Client: The target is a bacterial ParB-like nuclease domain-containing protein, possibly just one domain of it. The site is a mostly helical patch, and the binder is an antibody Fv.

Target sequence: MLSEFQAKDIFRASTLPLLGISNIHVKRDIQKIQLGEKLSPLLLVRDSNNGKVIIADGYHRLCAITTVRLTLNS

Starting design: VH: QVQLVQSGAEVKKPGASVKVSCKASGYTFTNYLIHWVRQAPGQGLEWMGWINPGNGKTNFAQIFQGRVTLTRDTSISTAYMDLNRLKSDDTAVYYCARGNLDEDNFRPFVMDVWGAGTTVTVSS VL: DIQMTQSPSSLSASVGDRVTITCQASQDILDLLNWYQQQPGKAPKLLIYDASNLETGVPSRFSGSGSGTDFTFTISSLQPEDIGTYYCQQYFSLTTFGGGTKLEIK

Modelled complex:
């Protein structure tokens, strides 16, 4: 369950940008949400030596979920 | 060669049900989402819902929840739309249309091929 | 539910005219909008997907632009065969068609 994370904090900790709908994987994942597909959970790995988090799996899915949430709240 | 062939016109009385078929040919049926869209005389297009033929999942516009059932028979590449408790304002042309589910051209909500439509008339 | 408002509801133009039709969404729908043409007595036909992408086999006089809430469909030089009704379709949440724009030739 991902209910306890905030996307802002994950992007900040990983130093990765929020990719938009021009990214083909992000647009595809947005449509999969509409089809009712369960998206795989994020896989995060702590890089304690460098004080950051690595998104080992799910970066485009995180971008898709975040884009939909931001668009709904606008 | 790719086509969606729909069943013939129907005349129904209020309170009855109708089942419209949509037979796919020239492509792999389970690789495409099937949408149902209707058009009342002189009116615009109204989306009703979709079915994924591969897994049978469906989704509907809110106004059709509880009245519409979408099914398919993959052995004959055919999708079905059942509308019950018909009213006179259900008089319309009913279309099926497909959207690509293939990973290499994933556009499930872009309706690239349409059936010719099935006229359903609901009158006393 | 997302409402799509098309403008104008109808128009009449001459062969060779530039024609512009608009759709406005009740909320941001990104670029998740398609355009269809329906000629009299026929099923709808896809022209443009995802706001600006021309479907294969569609003449280059058709184009689309926009994102967010405001979208524009343009015919650069109207031809006699372009008569019909044009619909936008959003697919950000479920899917909804605009009310249509009936195009007549003078």
């Amino acid at each position: 369950m991902l209910s306890e994370f905030q996307a802002k904090d994950i992007f900040r900790a990983s130093t990765l940008p929020l990719l938009g709908i021009s990214n083909i994987h992000v647009k595809r994942d947005i449509q999969k949400i509409q089809l009712g597909e369960k998206l795989s959970p994020l896989l995060l790995v702590r890089d304690s030596n460098n004080g950051k988090v690595i998104i080992a799996d799910g970066y485009h899915r995180l971008c898709a979920i975040t884009t939909v949430r931001l668009t709904l709240n606008s | 060669q790719v086509q969606l062939v729909q069943s013939g016109a129907e005349v129904k009385k209020p309170g009855a049900s109708v089942k419209v078929s949509c037979k796919a040919s020239g492509y792999t049926f389970t690789n495409y989402l099937i949408h149902w869209v209707r058009q009342a005389p002189g009116q615009g297009l109204e989306w009703m819902g979709w079915i994924n033929p591969g897994n049978g999942k469906t989704n509907f516009a809110q106004i059709f929840q509880g009245r519409v059932t979408l099914t398919r028979d993959t052995s004959i590449s055919t999708a079905y739309m059942d509308l019950n408790r018909l009213k006179s304002d259900d008089t319309a042309v009913y279309y099926c249309a497909r959207g690509n589910l293939d990973e290499d051209n994933f556009r499930p909500f872009v309706m690239d091929v349409w059936g010719a439509g099935t006229t359903v008339t609901v009158s006393s | 539910d997302i409402q799509m408002t098309q403008s104008p509801s109808s128009l009449s133009a001459s062969v060779g005219d530039r024609v512009t039709i608009t759709c406005q969404a009740s909320q941001d729908i990104l670029d998740l909008l398609n355009w269809y043409q329906q000629q009299p007595g026929k099923a709808p036909k896809l022209l443009i997907y995802d706001a600006s992408n021309l479907e294969t086999g569609v003449p280059s006089r058709f184009s689309g632009s926009g994102s967010g809430t405001d979208f524009t469909f343009t015919i650069s030089s109207l031809q006699p065969e372009d008569i019909g009704t044009y619909y936008c379709q959003q697919y950000f949440s479920l899917t909804t068609f605009g009310g249509g724009t009936k195009l007549e030739i003078k």

Consultant: Every structure and every effect on binding here is computed by a predictive model, and none is measured. HC and LC mark the antibody's heavy and light chains. Numbering runs sequentially along each chain and follows no antibody scheme.

Client: What does LC p.Leu32Arg, in CDR-L1, do?

Consultant: The modelled interaction gets far weaker than with the starting design. LC Leu32 rests against target Lys27, whereas the mutant cannot be placed reliably on the target. A positive charge beside that lysine is a plausible cause.

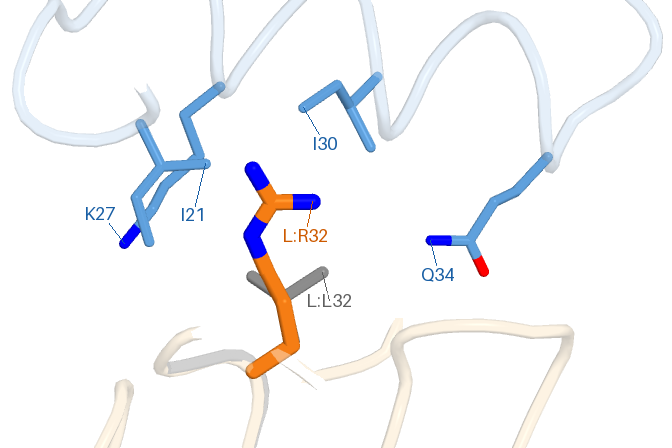
LC p.Leu32Arg laid onto the earlier design's pose, with the old side chain gray, the new one orange, and target Ile21, Lys27, Ile30 and Gln34 blue. In every panel, a dashed line is a polar contact in that particular model; a bond that most other predictions lack is treated as absent in the text.

Client: And LC p.Tyr91Arg, in CDR-L3?

Consultant: This weakens the modelled interaction. LC Tyr91 lies against target Gln31 and hydrogen-bonds through its backbone to target Gln34. The mutant's position is uncertain, so I can only infer that a flexible, charged side chain replaces the flat ring poorly.

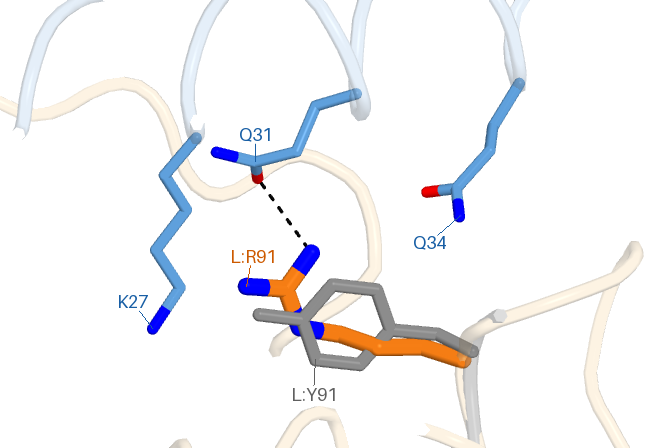
LC p.Tyr91Arg with target Lys27, Gln31 and Gln34.

Client: How does LC p.Asp50Pro fare in CDR-L2?

Consultant: The modelled interaction comes out weaker. LC Asp50 forms a salt bridge with target Lys27, and the mutant has no dependable binding arrangement. Proline removes the charge and restricts the backbone, and either could matter.

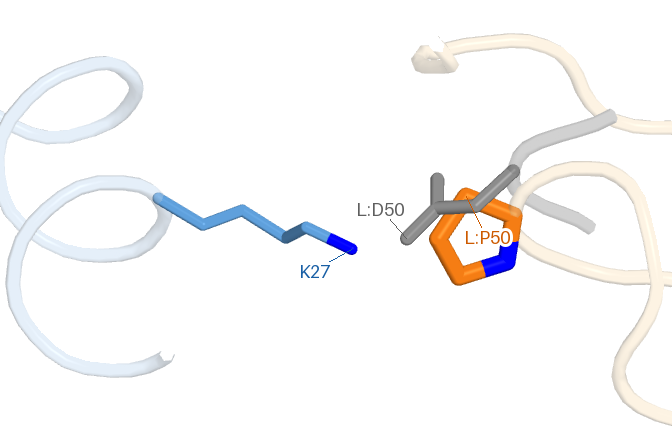
LC p.Asp50Pro with target Lys27.

Client: What about HC p.Phe106Glu, in CDR-H3?

Consultant: It gives a weaker modelled interaction. HC Phe106 nestles among target Arg28, Gln31, Lys32 and Leu35, while the glutamate's contacts cannot be established. An acid might seem suited to two basic neighbours, but arginine and lysine also have hydrocarbon stems. Together with the leucine, these probably favor a broad nonpolar ring.

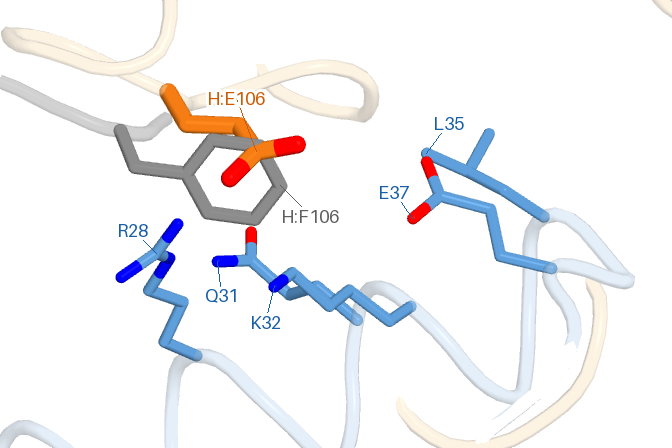
HC p.Phe106Glu with target Arg28, Gln31, Lys32, Leu35 and Glu37.

Client: What happens with LC p.Phe92Leu, in CDR-L3?

Consultant: The modelled interaction is essentially unchanged, so the change is not kept. LC Phe92 touches target Thr71 and Leu72, and its backbone hydrogen-bonds to target Gln34. Leucine retains all but the Leu72 contact. LC Asp28 and Leu30 lose touch with target Thr71, while LC Leu94 gains a backbone hydrogen bond to target Gln34, perhaps offsetting the losses.

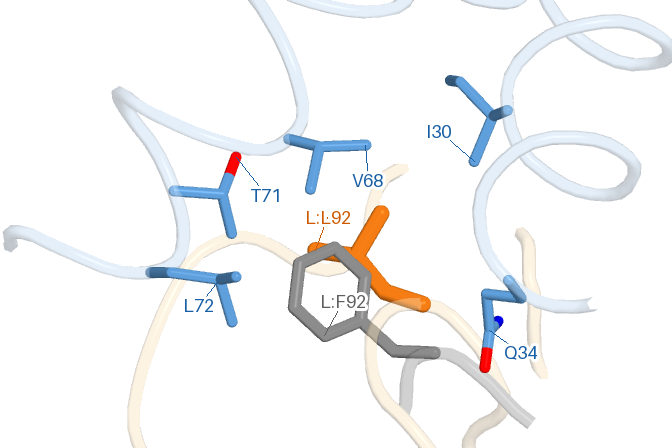
LC p.Phe92Leu with target Ile30, Gln34, Val68, Thr71 and Leu72.

Client: And LC p.Asp50Glu?

Consultant: The modelled interaction holds about level, and the starting design remains the best design so far. Glutamate is one carbon longer but keeps the salt bridge to target Lys27. Some LC packing against target Thr71 and Leu72 disappears, while LC Phe92 reaches target Thr67 and the LC Leu94 backbone bonds to target Gln34.

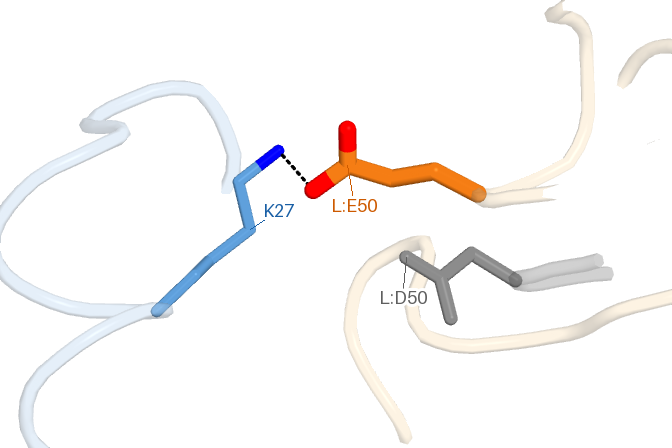
LC p.Asp50Glu with target Lys27.

Client: What comes of HC p.Asn105Asp, in CDR-H3?

Consultant: The modelled interaction gets stronger, making this mutant the best design so far. Neither residue makes a lasting contact with the target, so the contacts do not explain the gain. Extra negative charge might suit this basic site from a distance, but that is conjecture.

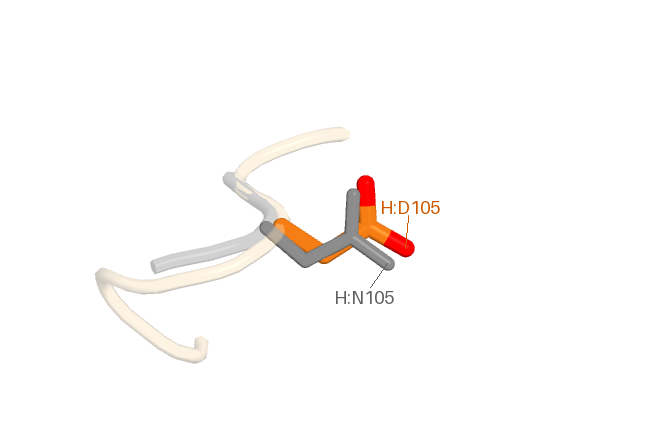
HC p.Asn105Asp, with no target residue near enough to be drawn.

Client: With HC Asp105 carried forward, what does LC p.Tyr91Phe do?

Consultant: It weakens the modelled interaction. Phenylalanine lacks only the hydroxyl, and it keeps both the packing against target Gln31 and the backbone bond to target Gln34. LC Leu30 loses target Thr71, while LC Leu94 gains a backbone bond to target Gln34. A ring alone seems insufficient, though these contacts do not reveal what the hydroxyl adds.

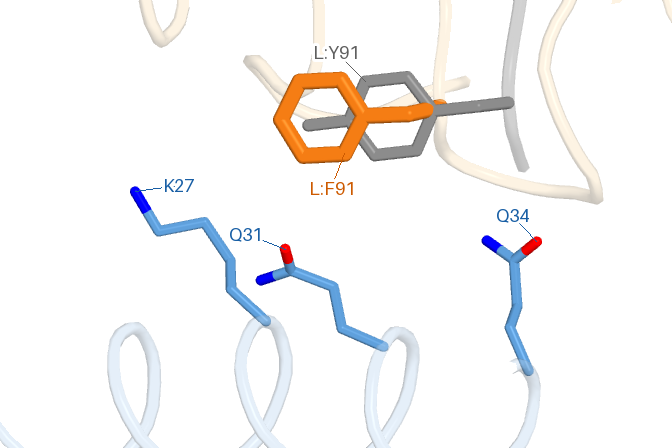
LC p.Tyr91Phe with target Lys27, Gln31 and Gln34.

Client: How about HC p.Pro108Phe, in CDR-H3?

Consultant: The modelled interaction becomes much weaker. HC Pro108 sits against target Gln31 and Leu35, and no trustworthy placement emerges for the mutant. Phenylalanine may be too bulky for that space, or the loop may depend on proline's rigidity.

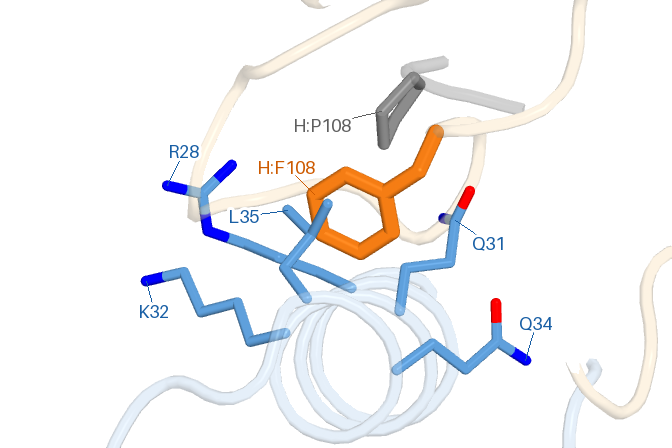
HC p.Pro108Phe laid onto the earlier design's pose, with target Arg28, Gln31, Lys32, Gln34 and Leu35.

Client: What does LC p.Asp50Pro do now that HC Asp105 is present?

Consultant: Against the best design so far, the modelled interaction is far weaker. Proline cannot replace the aspartate's salt bridge to target Lys27, and how this mutant sits is again unclear. The added acid in CDR-H3 apparently does not compensate.

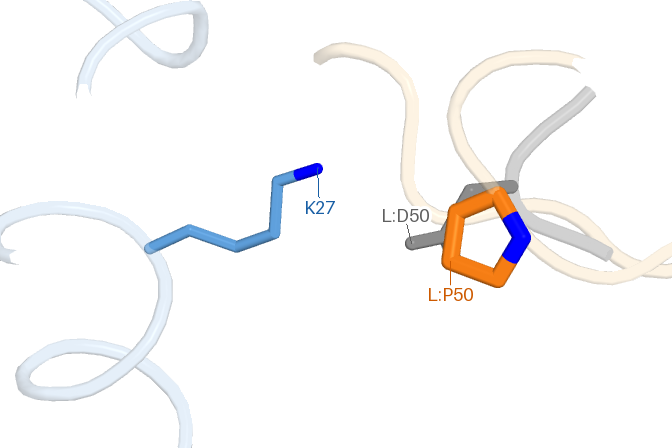
LC p.Asp50Pro beside target Lys27.

Client: And LC p.Asp50Asn?

Consultant: A weaker modelled interaction results. Asparagine is about the size of aspartate but neutral, and the salt bridge to target Lys27 gives way to no consistent contact. LC Asp28 and Leu30 also lose target Thr71. Gains elsewhere, including a salt bridge from HC Glu103 to target Lys32, do not make up the difference. This suggests that the charge at LC position 50 matters in itself.

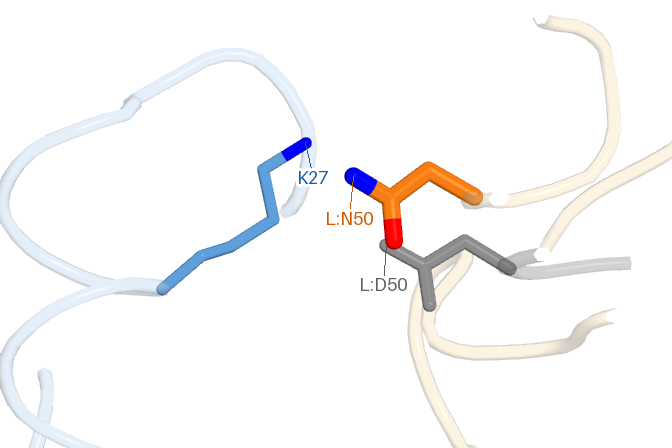
LC p.Asp50Asn with target Lys27.

Client: What is the effect of LC p.Phe92Gly?

Consultant: The modelled interaction strengthens, and the change joins HC Asp105 in the best design so far. Just before the change, the ring touches target Val68, Thr71 and Leu72. Glycine gives up that packing but keeps the backbone bond to target Gln34. LC Gln27 now hydrogen-bonds to the backbone of target Thr71 and Leu72, and LC Leu30 meets target Leu72. Removing the side chain may let CDR-L1 settle against this stretch of helix.

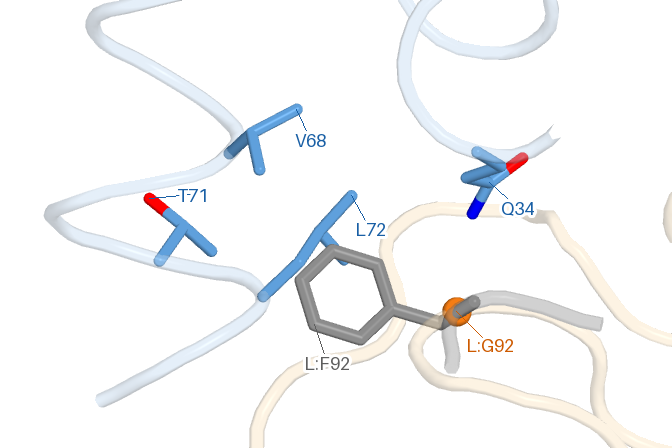
LC p.Phe92Gly with target Gln34, Val68, Thr71 and Leu72.

Client: How does LC p.Asp31Glu, in CDR-L1, compare?

Consultant: It leaves the modelled interaction about the same, so aspartate stays. Both residues touch target Ile21, but glutamate loses the salt bridge to target Lys27. That bridge seems more dispensable than the one from LC Asp50.

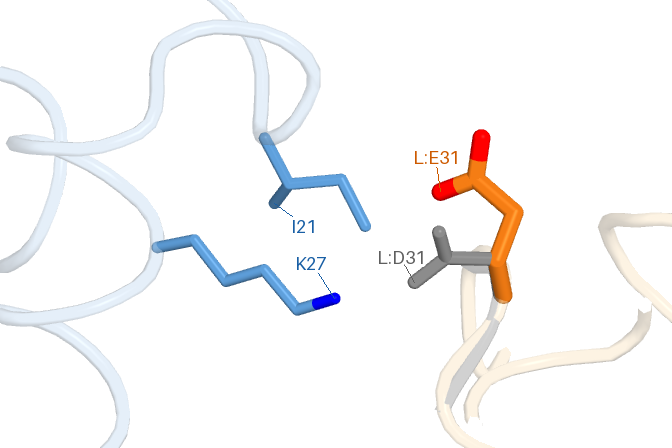
LC p.Asp31Glu with target Ile21 and Lys27.

Client: What about LC p.Tyr91Arg, with LC Gly92 next door?

Consultant: Here the modelled interaction weakens sharply. Tyrosine still contacts target Gln31 and Gln34, whereas the arginine mutant has no reliable placement. Losing the ring and adding positive charge near target Lys27 could both contribute.

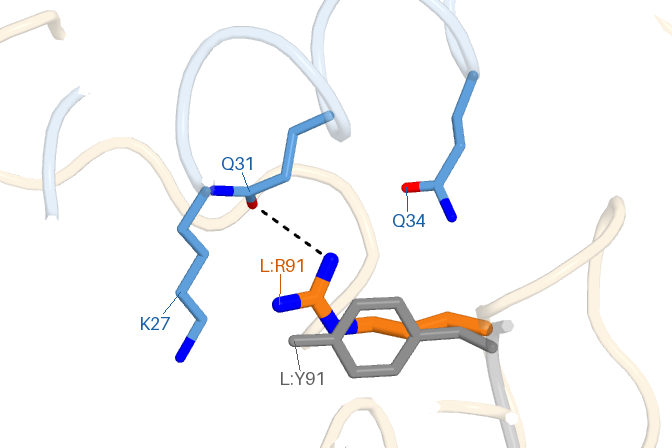
LC p.Tyr91Arg beside target Lys27, Gln31 and Gln34.

Client: And LC p.Gly92Val?

Consultant: That makes the modelled interaction far weaker. Valine keeps the backbone bond to target Gln34 and adds packing against target Thr71, with a few other LC contacts appearing too. However, LC Gln27 loses its bond to the backbone of target Leu72, HC Lys57 loses its bond to the backbone of target Gly36, and LC Asp28 leaves target Thr71. The branched side chain may shift the whole fit, so new contacts need not mean a better interface.

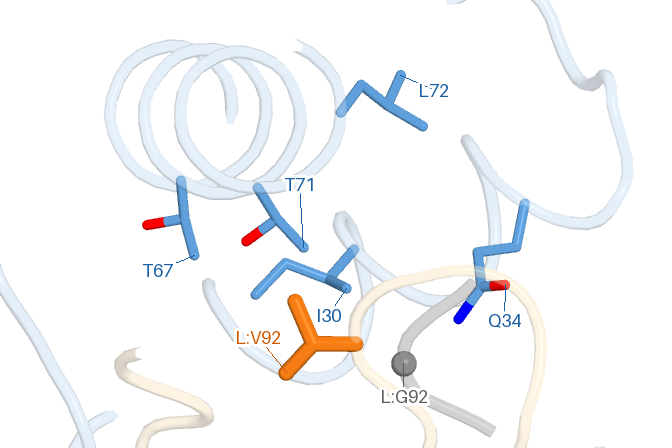
LC p.Gly92Val with target Ile30, Gln34, Thr67, Thr71 and Leu72.

Client: What does LC p.Asp50Glu do alongside HC Asp105 and LC Gly92?

Consultant: The modelled interaction gets much weaker, although the salt bridge to target Lys27 survives. LC Gln27 and Leu30 lose their contacts with target Leu72 and gain others among target Thr67, Thr71 and Ser74, while LC Asp28 loses target Thr71. The same change is neutral in the starting design, so the present fit may have less room for a longer acid.

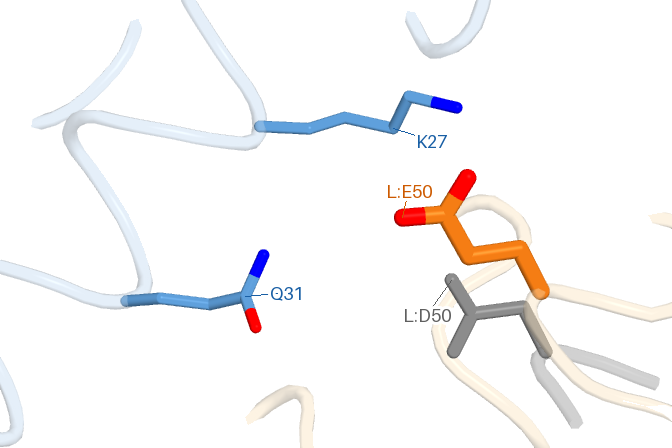
LC p.Asp50Glu with target Lys27 and Gln31.

Client: What happens with LC p.Ser93Arg, in CDR-L3?

Consultant: The modelled interaction grows stronger, and the change is kept. Serine hydrogen-bonds to target Asn73, while arginine bonds to the backbone of target Leu72. Its long side chain may reach an exposed carbonyl near the helix end, a suitable partner for a positively charged donor.

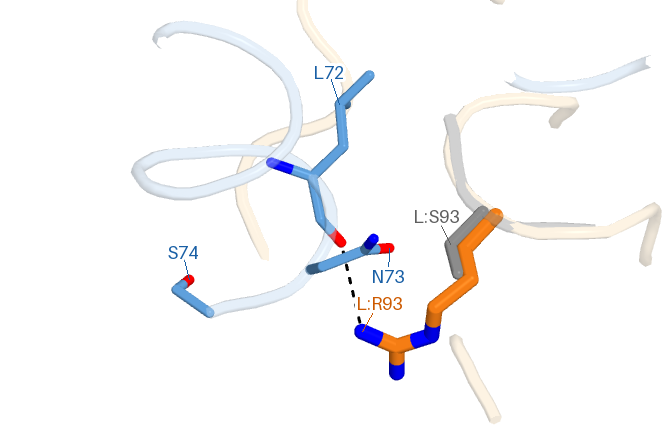
LC p.Ser93Arg with target Leu72, Asn73 and Ser74.

Client: Which design is best overall?

Consultant: The one combining HC p.Asn105Asp, LC p.Phe92Gly and LC p.Ser93Arg. Its modelled interaction is far stronger than the starting design's, though confidence in the predicted interface is only moderate.

Final design: VH: QVQLVQSGAEVKKPGASVKVSCKASGYTFTNYLIHWVRQAPGQGLEWMGWINPGNGKTNFAQIFQGRVTLTRDTSISTAYMDLNRLKSDDTAVYYCARGNLDEDDFRPFVMDVWGAGTTVTVSS VL: DIQMTQSPSSLSASVGDRVTITCQASQDILDLLNWYQQQPGKAPKLLIYDASNLETGVPSRFSGSGSGTDFTFTISSLQPEDIGTYYCQQYGRLTTFGGGTKLEIK

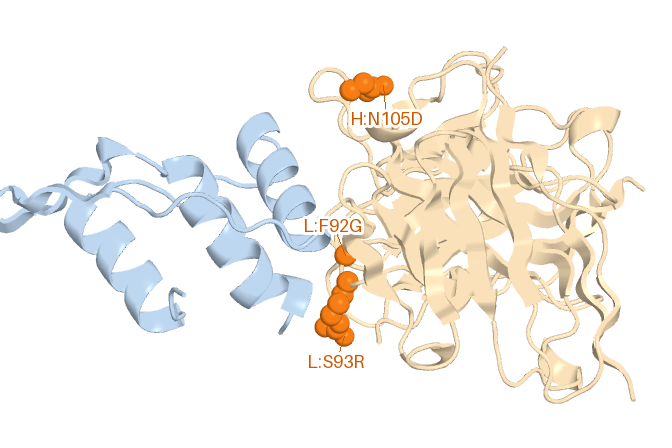
The whole final complex, with the target pale blue, the binder pale orange and the side chains that differ from the start as orange spheres.

Client: So what does this target want from a binder?

Consultant: The predictions favor a nonpolar cover over target Leu35, supplied by HC Leu33, Trp50, Phe106, Pro108 and Phe109. Only two of these are probed by changes: HC position 106 prefers its ring to glutamate, and HC position 108 prefers compact proline to phenylalanine. Against target Gln31, LC position 91 does best as tyrosine.

They also favor acids facing the basic residues. LC Asp50 and Asp31 pair with target Lys27, with the short acid at LC position 50 apparently mattering more, and HC Glu103 pairs with target Arg28 and Lys32. HC Asp105 helps without a steady contact.

Near target Thr71 and Leu72, they favor glycine at LC position 92, which keeps its backbone bond to target Gln34, and donors such as LC Gln27 and Arg93 that reach the target's backbone. They argue against arginine at LC positions 32 and 91, valine at LC position 92, and removing or, in the improved fit, lengthening the acid at LC position 50.